Researcher: How does a binder grip a surface where acidic, basic and hydrophobic side chains lie close together? That is the problem at this site on a GyrI-like domain-containing protein from Edaphocola.

The target sequence is: MEPQVVMLEPIRIGGYSTQTSYLVNTLAQLWGRFMPQRKQIQLPADDNLYSVAVYPEDFFEGMQPGKLFERRAAVCMNEATVLLPDMEEWIIPGGLYAVFRHVGAHTDMRTIDYIFREWLPQNGFYALDARPHFEILGAKYKQGDPASEEDIYIPVRKK

The starting nanobody is: QVQLAESGGGLVQAGGSLRLSCAASGRNNSFQRMGWFRQAPGKERDFVAGIKIMSGTTYYADSVKGRFTITRDNYKNTLYLQMDSLKPEDTAVYYCKGSQLEEINGRVTTVWGQGTLVTVSS

A model of the two together, with the target as the first chain:
Amino acid sequence: MEPQVVMLEPIRIGGYSTQTSYLVNTLAQLWGRFMPQRKQIQLPADDNLYSVAVYPEDFFEGMQPGKLFERRAAVCMNEATVLLPDMEEWIIPGGLYAVFRHVGAHTDMRTIDYIFREWLPQNGFYALDARPHFEILGAKYKQGDPASEEDIYIPVRKK
Amino acid sequence: QVQLAESGGGLVQAGGSLRLSCAASGRNNSFQRMGWFRQAPGKERDFVAGIKIMSGTTYYADSVKGRFTITRDNYKNTLYLQMDSLKPEDTAVYYCKGSQLEEINGRVTTVWGQGTLVTVSS
């Protein structure tokens, strides 16, 4: 599996966030809160959902399942978009991203495992960058379905 | 912290004009984007007009194009909305919005004003 490496413009997004860890995973609660409220967001810029992971600077140093990181459930925004009062707004920074197509349920870790265990260490040209990681959940996304499709965006920089 | 204060609302007859002002004050009072929204009684808050500060690019809701003009005075750090050819449908509380980006962490801080009432009588 070879990713497409693309240069992206910054993406404005808005929604909810949670602090989570691999030991105490709060991602299901985040999405359970977000999905019913999503319907009330006025004029999102597209029909996609954005799942974002924001890692602290030292997150990948050492193996600690209890390390906290931030997850975000969001929609894309433009000038006319109106979020609910308790929602937050963020920018996904522009720059180079390696894009991997995932086919499988959200619990299927094979694509993520390949990216971090095989592709990143061995590709020769790109290193992981400190920007957020994200997934775009489009029309082919089907929660819990093995036929679900989504794109995984990994922030990279040239070595 | 940074604050936005609207002024210039009031009662006006249909066909009339008003100019709204939104003054930014306090520490860290620079924004990347600013805009106007409005909320009529019993309705959701709607976009009216926006401006990207650095480029000067402006955006308008279809319902106000050609009647409203958004501008910014950089010296006074003040956003304006010139409203001409007012209609009763423009009656609403008008809110100023400013967006600040923390580039390191990608968080956007949104600042809203308190709102100013515009009433357009027929």
């Amino acid at each position: 599996m070879e990713p497409q490496v693309v240069m992206l413009e910054p993406i404005r997004i808005g929604g909810y966030s949670t602090q989570t860890s691999y030991l105490v995973n709060t991602l299901a609660q985040l999405w359970g809160r977000f999905m019913p409220q999503r319907k009330q967001i006025q004029l999102p810029a597209d029909d996609n959902l954005y799942s974002v992971a924001v890692y602290p600077e030292d997150f990948f140093e050492g193996m600690q399942p209890g390390k906290l990181f931030e997850r975000r459930a969001a929609v894309c925004m433009n000038e006319a978009t109106v979020l609910l009062p308790d929602m937050e707004e963020w920018i996904i920074p522009g720059g180079l991203y390696a894009v991997f197509r995932h086919v499988g349920a959200h619990t299927d870790m094979r694509t993520i495992d390949y990216i971090f265990r095989e592709w990143l260490p061995q590709n020769g040209f790109y290193a992981l960058d400190a920007r957020p990681h994200f997934e775009i959940l489009g029309a082919k996304y089907k929660q819990g379905d093995p036929a679900s499709e989504e794109d995984i965006y990994i922030p990279v920089r040239k070595k | 912290q940074v604050q936005l204060a609207e002024s210039g609302g009031g009662l006006v007859q249909a066909g009339g004009s008003l100019r709204l002002s939104c003054a930014a004050s306090g520490r860290n009072n620079s924004f990347q984007r600013m805009g106007w929204f409005r909320q009529a009684p019993g309705k959701e808050r709607d976009f009216v007009a926006g401006i990207k500060i650095m480029s000067g690019t402006t955006y308008y809701a279809d319902s106000v194009k050609g009647r409203f003009t958004i501008t910014r005075d950089n010296y006074k750090n003040t956003l304006y909305l010139q409203m001409d050819s007012l209609k009763p449908e423009d009656t609403a509380v008008y809110y100023c919005k400013g967006s600040q980006l923390e580039e390191i962490n990608g968080r956007v801080t949104t600042v809203w004003g308190q709102g100013t009432l515009v009433t357009v009588s027929s």

Modeller: The structures and binding effects here are all computed, with none measured in a laboratory. Numbering runs sequentially along each chain, without an antibody scheme.

The binder's CDR3 loop lies along a target strand, with backbone hydrogen bonds from binder Gly106 and Val108 to target Ile91 and Glu89. Binder Arg33, Phe37, Phe47 and Tyr59 meet the target loop spanning Glu79 to Val82. Each variant is made from and compared with the reference, meaning the best design so far.

Researcher: Does Arg107Val strengthen binding to the target?

Modeller: No, predicted binding gets far weaker. In CDR3, Arg107 rests against target Trp90 and forms salt bridges with Glu70 and Glu88, despite the target's nearby Arg72. Valine yields no reliable pose, perhaps because it lacks both reach and charge. The starting design remains the reference.

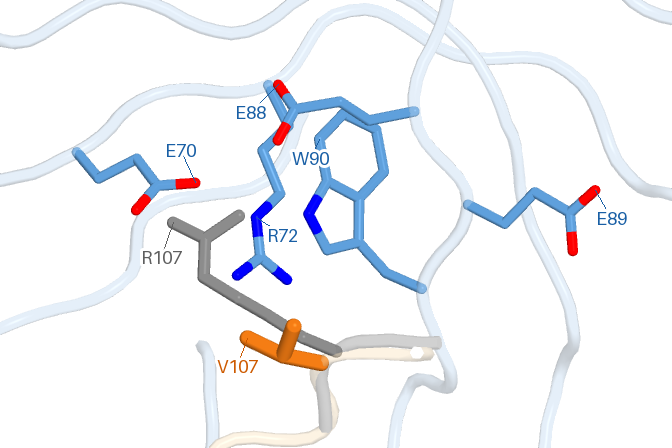
Arg107Val is shown with the old side chain in gray, the new one in orange, and target Glu70, Arg72, Glu88 and Trp90 in blue. Dashes in these pictures mark polar contacts in a single prediction; the text follows the consensus of the predictions, so the two can differ.

Researcher: Quick check on Tyr59Arg: gain, loss, or wash?

Modeller: A large predicted loss. Tyr59 in CDR2 lies against target Glu79. Arginine might seem a natural partner for that acid, but the binder's placement becomes uncertain, suggesting that charge cannot replace the ring's fit.

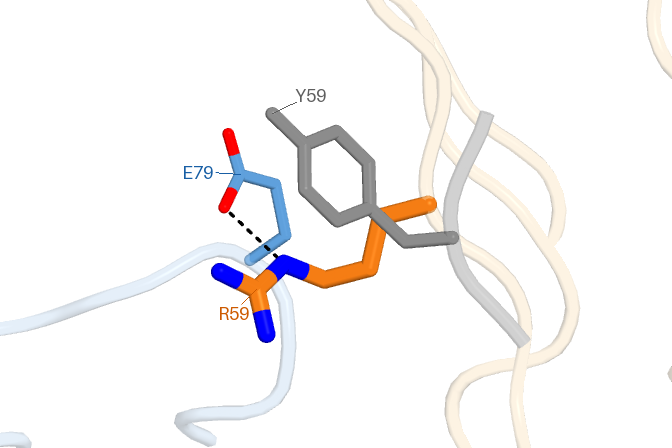
Tyr59Arg is shown beside target Glu79.

Researcher: Briefly, what does Arg33Lys + Leu101Arg + Val108Tyr + Thr110Val do to binding?

Modeller: It severely impairs predicted binding. In the reference, Arg33 in CDR1 pairs with target Glu79. In CDR3, Leu101 touches target Ile91, Val108 covers target Glu89 through Ile91, and Thr110 grazes that same Glu89. No dependable complex emerges, and the blame cannot be assigned to one substitution.

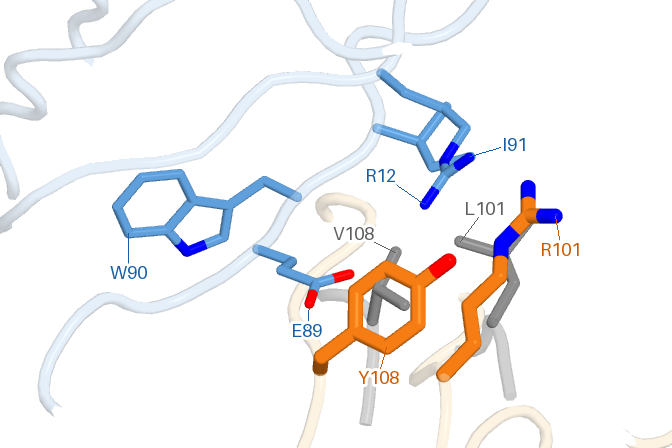
Val108Tyr and Leu101Arg are shown with target Arg12, Glu89, Trp90 and Ile91.

Researcher: Does Tyr59Trp make the binder hold more tightly?

Modeller: No, binding is predicted to weaken. Tryptophan keeps an aromatic ring where tyrosine meets target Glu79, yet gives no settled pose. The loss is smaller than with arginine, so aromatic character may help while ring size or the hydroxyl also matters.

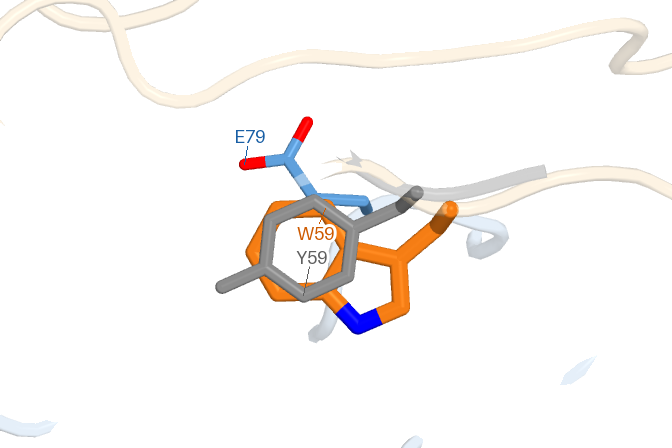
Tyr59Trp is shown next to target Glu79.

Researcher: Is Arg33Tyr a gain, a loss, or a wash?

Modeller: A large computed loss. Binder Arg33 touches target Arg12 while forming its salt bridge with target Glu79. Tyrosine would remove both the like-charge pairing and the bridge, and it leaves the binding mode unresolved. Relieving an apparent repulsion need not help.

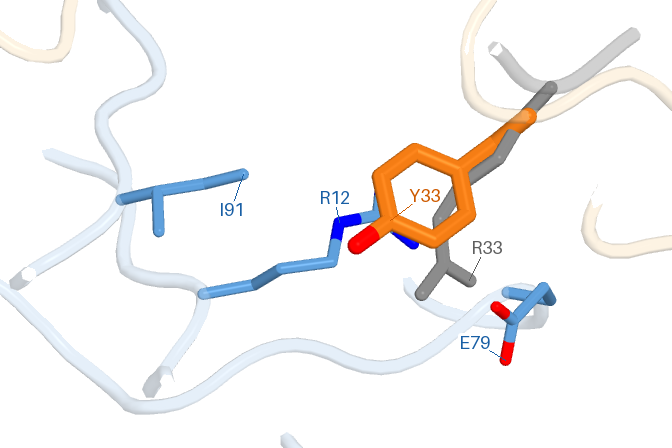
Arg33Tyr is shown among target Arg12, Glu79 and Ile91.

Researcher: How does Arg33Thr + Leu101Ile + Gly106Met + Val108Ile affect binding?

Modeller: It sharply impairs modelled binding. The variant removes the arginine paired with target Glu79 and reshapes the side chains along target Glu89 to Ile91. Without a trustworthy pose, these effects cannot be separated.

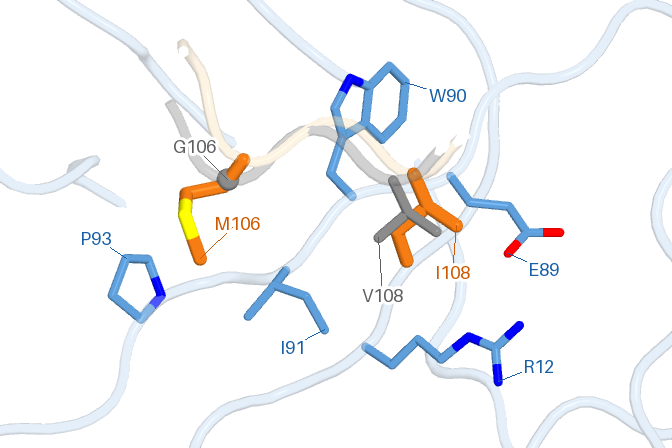
Val108Ile and Gly106Met are shown with target Glu89, Trp90, Ile91 and Pro93.

Researcher: Does Gly106Asn strengthen binding?

Modeller: Yes, it strengthens predicted binding. Glycine offers only its backbone hydrogen bond to target Ile91. Asparagine keeps that bond and also nestles against Ile91, so the gain plausibly comes from filling unused space. Gly106Asn enters the reference.

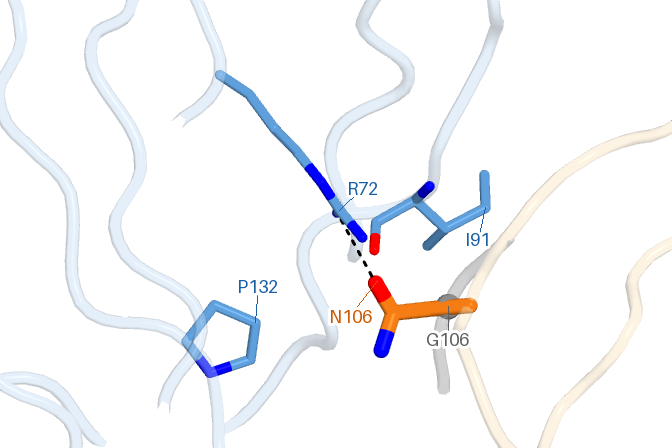
Gly106Asn is shown with target Arg72, Ile91 and Pro132.

Researcher: And Leu101Asp: gain, loss, or wash?

Modeller: A predicted gain, and it is carried forward too. Aspartate contacts target Ile91 as leucine does, while binder Arg33 loses its salt bridge with target Glu79. These contacts do not explain the improvement. An acid might offset the positive charge gathered around target Arg12, but that is conjecture.

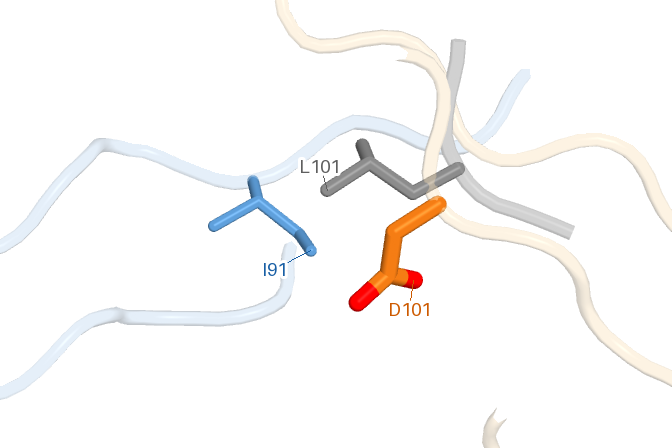
Leu101Asp is shown beside target Ile91.

Researcher: Briefly, Ser99Arg and binding?

Modeller: It greatly impairs predicted binding. Ser99 in CDR3 has no consistent target contact, and with arginine the binder finds no convincing placement. There may be too little room, or too much positive charge, with binder Arg33 and Lys97 already near target Arg12.

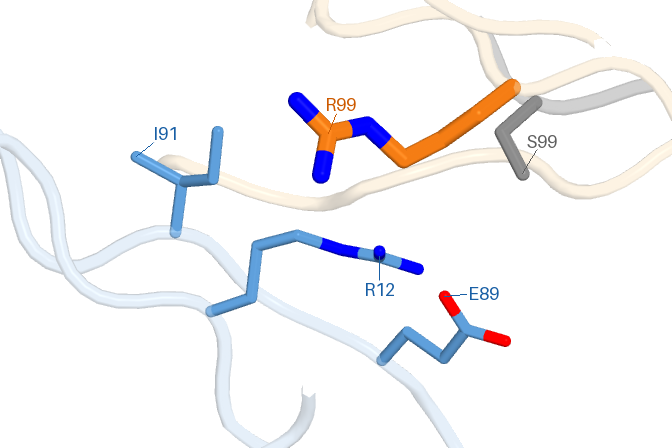
Ser99Arg is shown with target Arg12, Glu89 and Ile91.

Researcher: Does Asn28Asp strengthen the interaction?

Modeller: No, predicted binding stays about the same. Neither residue at this CDR1 position steadily engages the target. Binder Arg107 is no longer close to target Arg72, with no evident benefit, and the reference keeps Asn28.

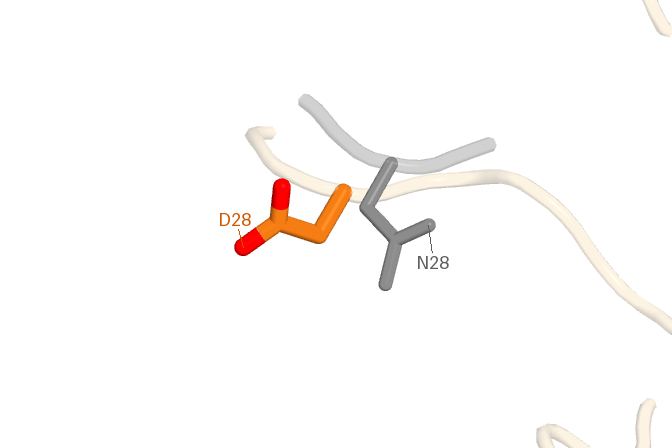
Asn28Asp is shown with no target residue near enough to draw.

Researcher: Quick check on Asp101Ser: gain, loss, or wash?

Modeller: A predicted loss. Serine only brushes target Ile91, where aspartate makes fuller contact, so lost packing or lost charge could be responsible. The salt bridge from binder Arg33 to target Glu79 returns, which suggests that this bridge is a poor guide to the outcome.

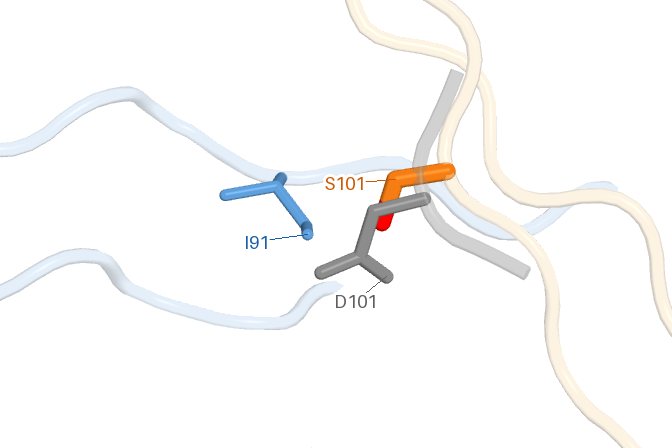
Asp101Ser is shown next to target Ile91.

Researcher: What does Arg33His + Tyr59Val + Lys97Thr + Asn105Phe do to binding?

Modeller: It badly impairs computed binding. In the reference, binder Arg33 and Lys97 sit near target Arg12, Tyr59 meets target Glu79, and Asn105 in CDR3 has a backbone hydrogen bond to target Arg72. The variant's pose is too uncertain to show which change hurts.

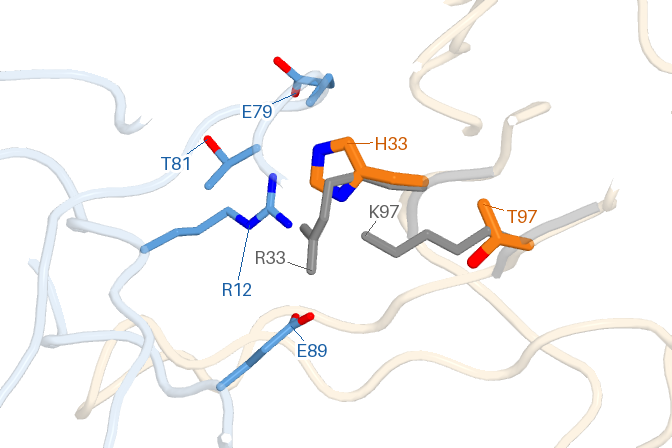
Arg33His and Lys97Thr are shown with the variant laid onto the reference's pose, near target Arg12, Glu79, Thr81 and Glu89.

Researcher: Does Lys52Asn + Tyr59Ala + Asp101Glu + Asn105Tyr strengthen binding?

Modeller: No, binding is expected to be far weaker. In CDR2, Lys52's faint contact and Tyr59's fuller contact with target Glu79 both disappear. Glu101 still meets target Ile91, Tyr105 keeps the backbone bond to target Arg72, and binder Arg33 regains its salt bridge. Losing the ring at 59 is a plausible cause, given the single substitutions there, though this variant does not isolate it.

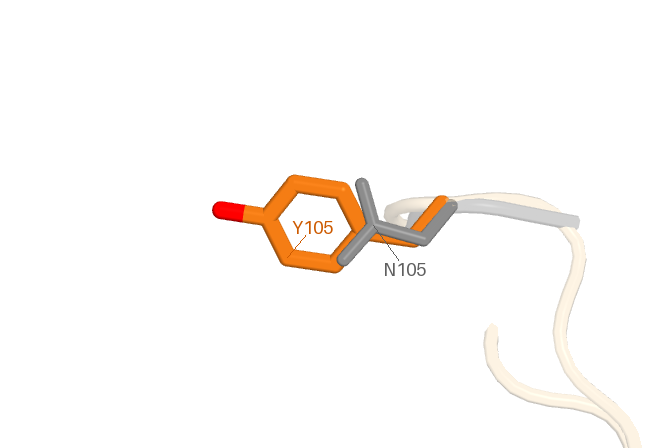
Asn105Tyr is shown without any target residue drawn.

Researcher: Met54Ala + Asn106Phe + Arg107Lys + Thr110Val: gain, loss, or wash?

Modeller: A predicted gain, and all four enter the reference. In the outgoing reference, Asn106 hydrogen-bonds to target Arg72 and touches target Pro132. Phenylalanine gives up that bond and settles against target Val54, Pro93 and Pro132, a nonpolar patch well suited to a ring. Its backbone bond to target Ile91 persists.

Lys107 stays against target Trp90 without arginine's salt bridges or its closeness to target Arg72. Val110 trades threonine's hydrogen bond to target Glu89 for packing, and binder Lys97 gains a salt bridge to that glutamate. Position 54 in CDR2 has no steady contact either way. The ring's fit is an appealing explanation, but the credit belongs to the set.

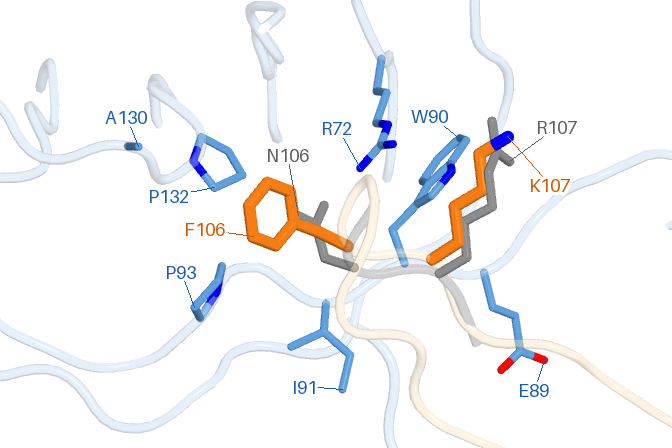
Asn106Phe and Arg107Lys are shown with target Arg72, Trp90, Ile91, Pro93 and Pro132.

Researcher: In brief, how does Arg33Trp affect binding?

Modeller: It strongly impairs predicted binding. Arginine lies against target Arg12, whereas tryptophan contacts target Glu79 instead. The reference has no salt bridge here to lose, so arginine's value may lie partly in its long, flexible shape.

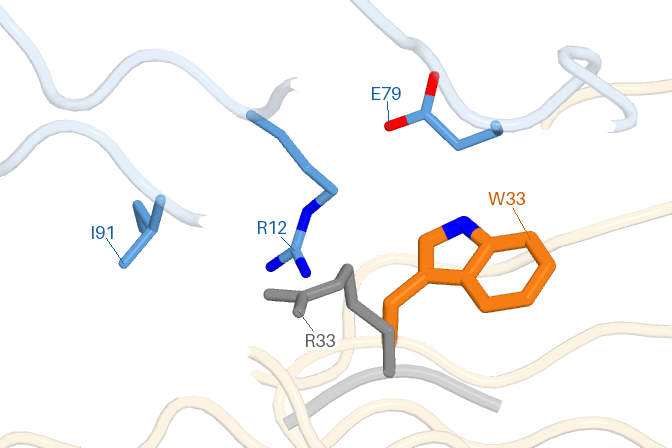
Arg33Trp is shown among target Arg12, Glu79 and Ile91.

Researcher: Does Tyr59Phe + Lys97Ser + Ser99Gln + Asp101Met tighten binding?

Modeller: No, modelled binding gets far weaker, with no well-defined complex. Serine cannot reproduce Lys97's salt bridge to target Glu89. The other changes remove a hydroxyl near target Glu79, add bulk near Glu89 and drop the acid beside Ile91, and any of them could contribute.

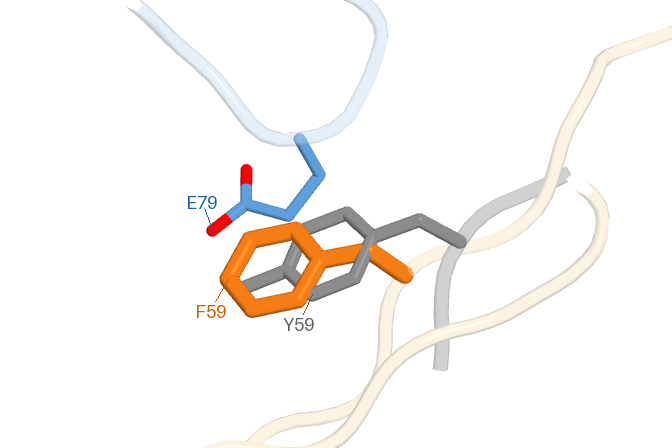
Tyr59Phe is shown beside target Glu79.

Researcher: Is Lys52Arg + Lys97Leu + Asp101Ile + Val110Leu a gain, a loss, or a wash?

Modeller: A large predicted loss. In the reference, Lys52 skims target Glu79, Lys97 and Val110 engage target Glu89, and Asp101 meets target Ile91. The variant cannot be placed with confidence. Removing the charges at binder positions 97 and 101 is again a possible cause, but remains unproven.

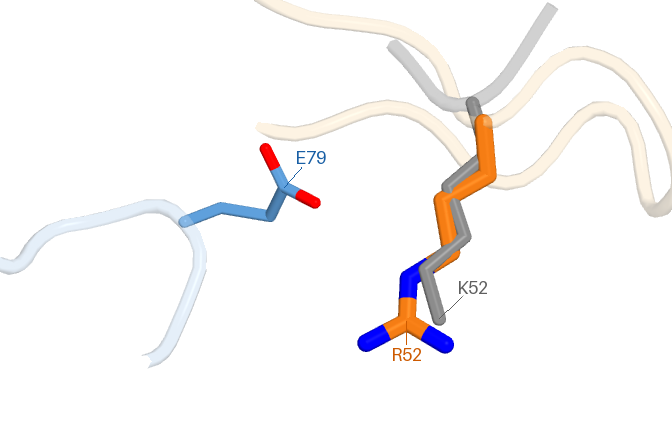
Lys52Arg is shown near target Glu79.

Researcher: Which design comes out best overall?

Modeller: The one carrying Met54Ala + Leu101Asp + Gly106Phe + Arg107Lys + Thr110Val. It is predicted to bind far better than the start, and its interface is modelled with confidence.

Its sequence is: QVQLAESGGGLVQAGGSLRLSCAASGRNNSFQRMGWFRQAPGKERDFVAGIKIASGTTYYADSVKGRFTITRDNYKNTLYLQMDSLKPEDTAVYYCKGSQDEEINFKVTVVWGQGTLVTVSS

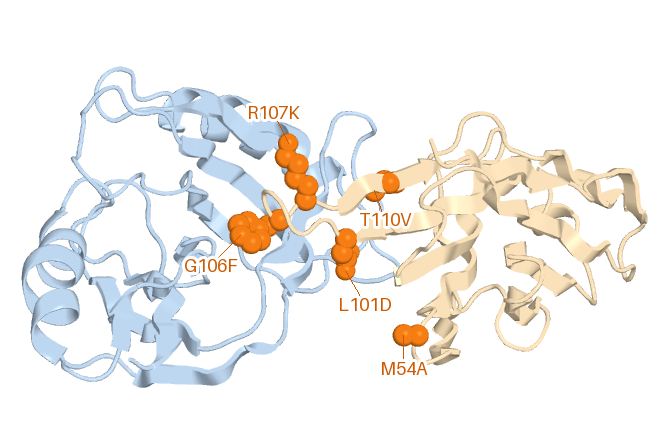
The whole final complex is shown with the target in pale blue, the binder in pale orange, and side chains that differ from the start as orange spheres.

Researcher: What does this target want from a binder?

Modeller: The predictions favor a CDR3 whose backbone at 106 and 108 pairs with target Ile91 and Glu89, with Val108 lying along that strand. They favor a side chain at binder position 106: asparagine helps on its own, and phenylalanine reaches the target's valine and proline patch in the best combination. That combination also has a long, basic residue at 107 against target Trp90, with binder Lys97 and Val110 meeting target Glu89. At binder position 101, aspartate is preferred to leucine or serine.

Outside CDR3, the predictions favor keeping Arg33 beside target Arg12 and Tyr59 against target Glu79. Framework Phe37 and Phe47 also contact the target loop, though no variant tests them. The changes to avoid are aromatic residues at 33, replacing Tyr59, arginine at 99 and valine at 107. Replacing Lys97 or Val108 also looks unfavorable, although that evidence comes only from combined substitutions.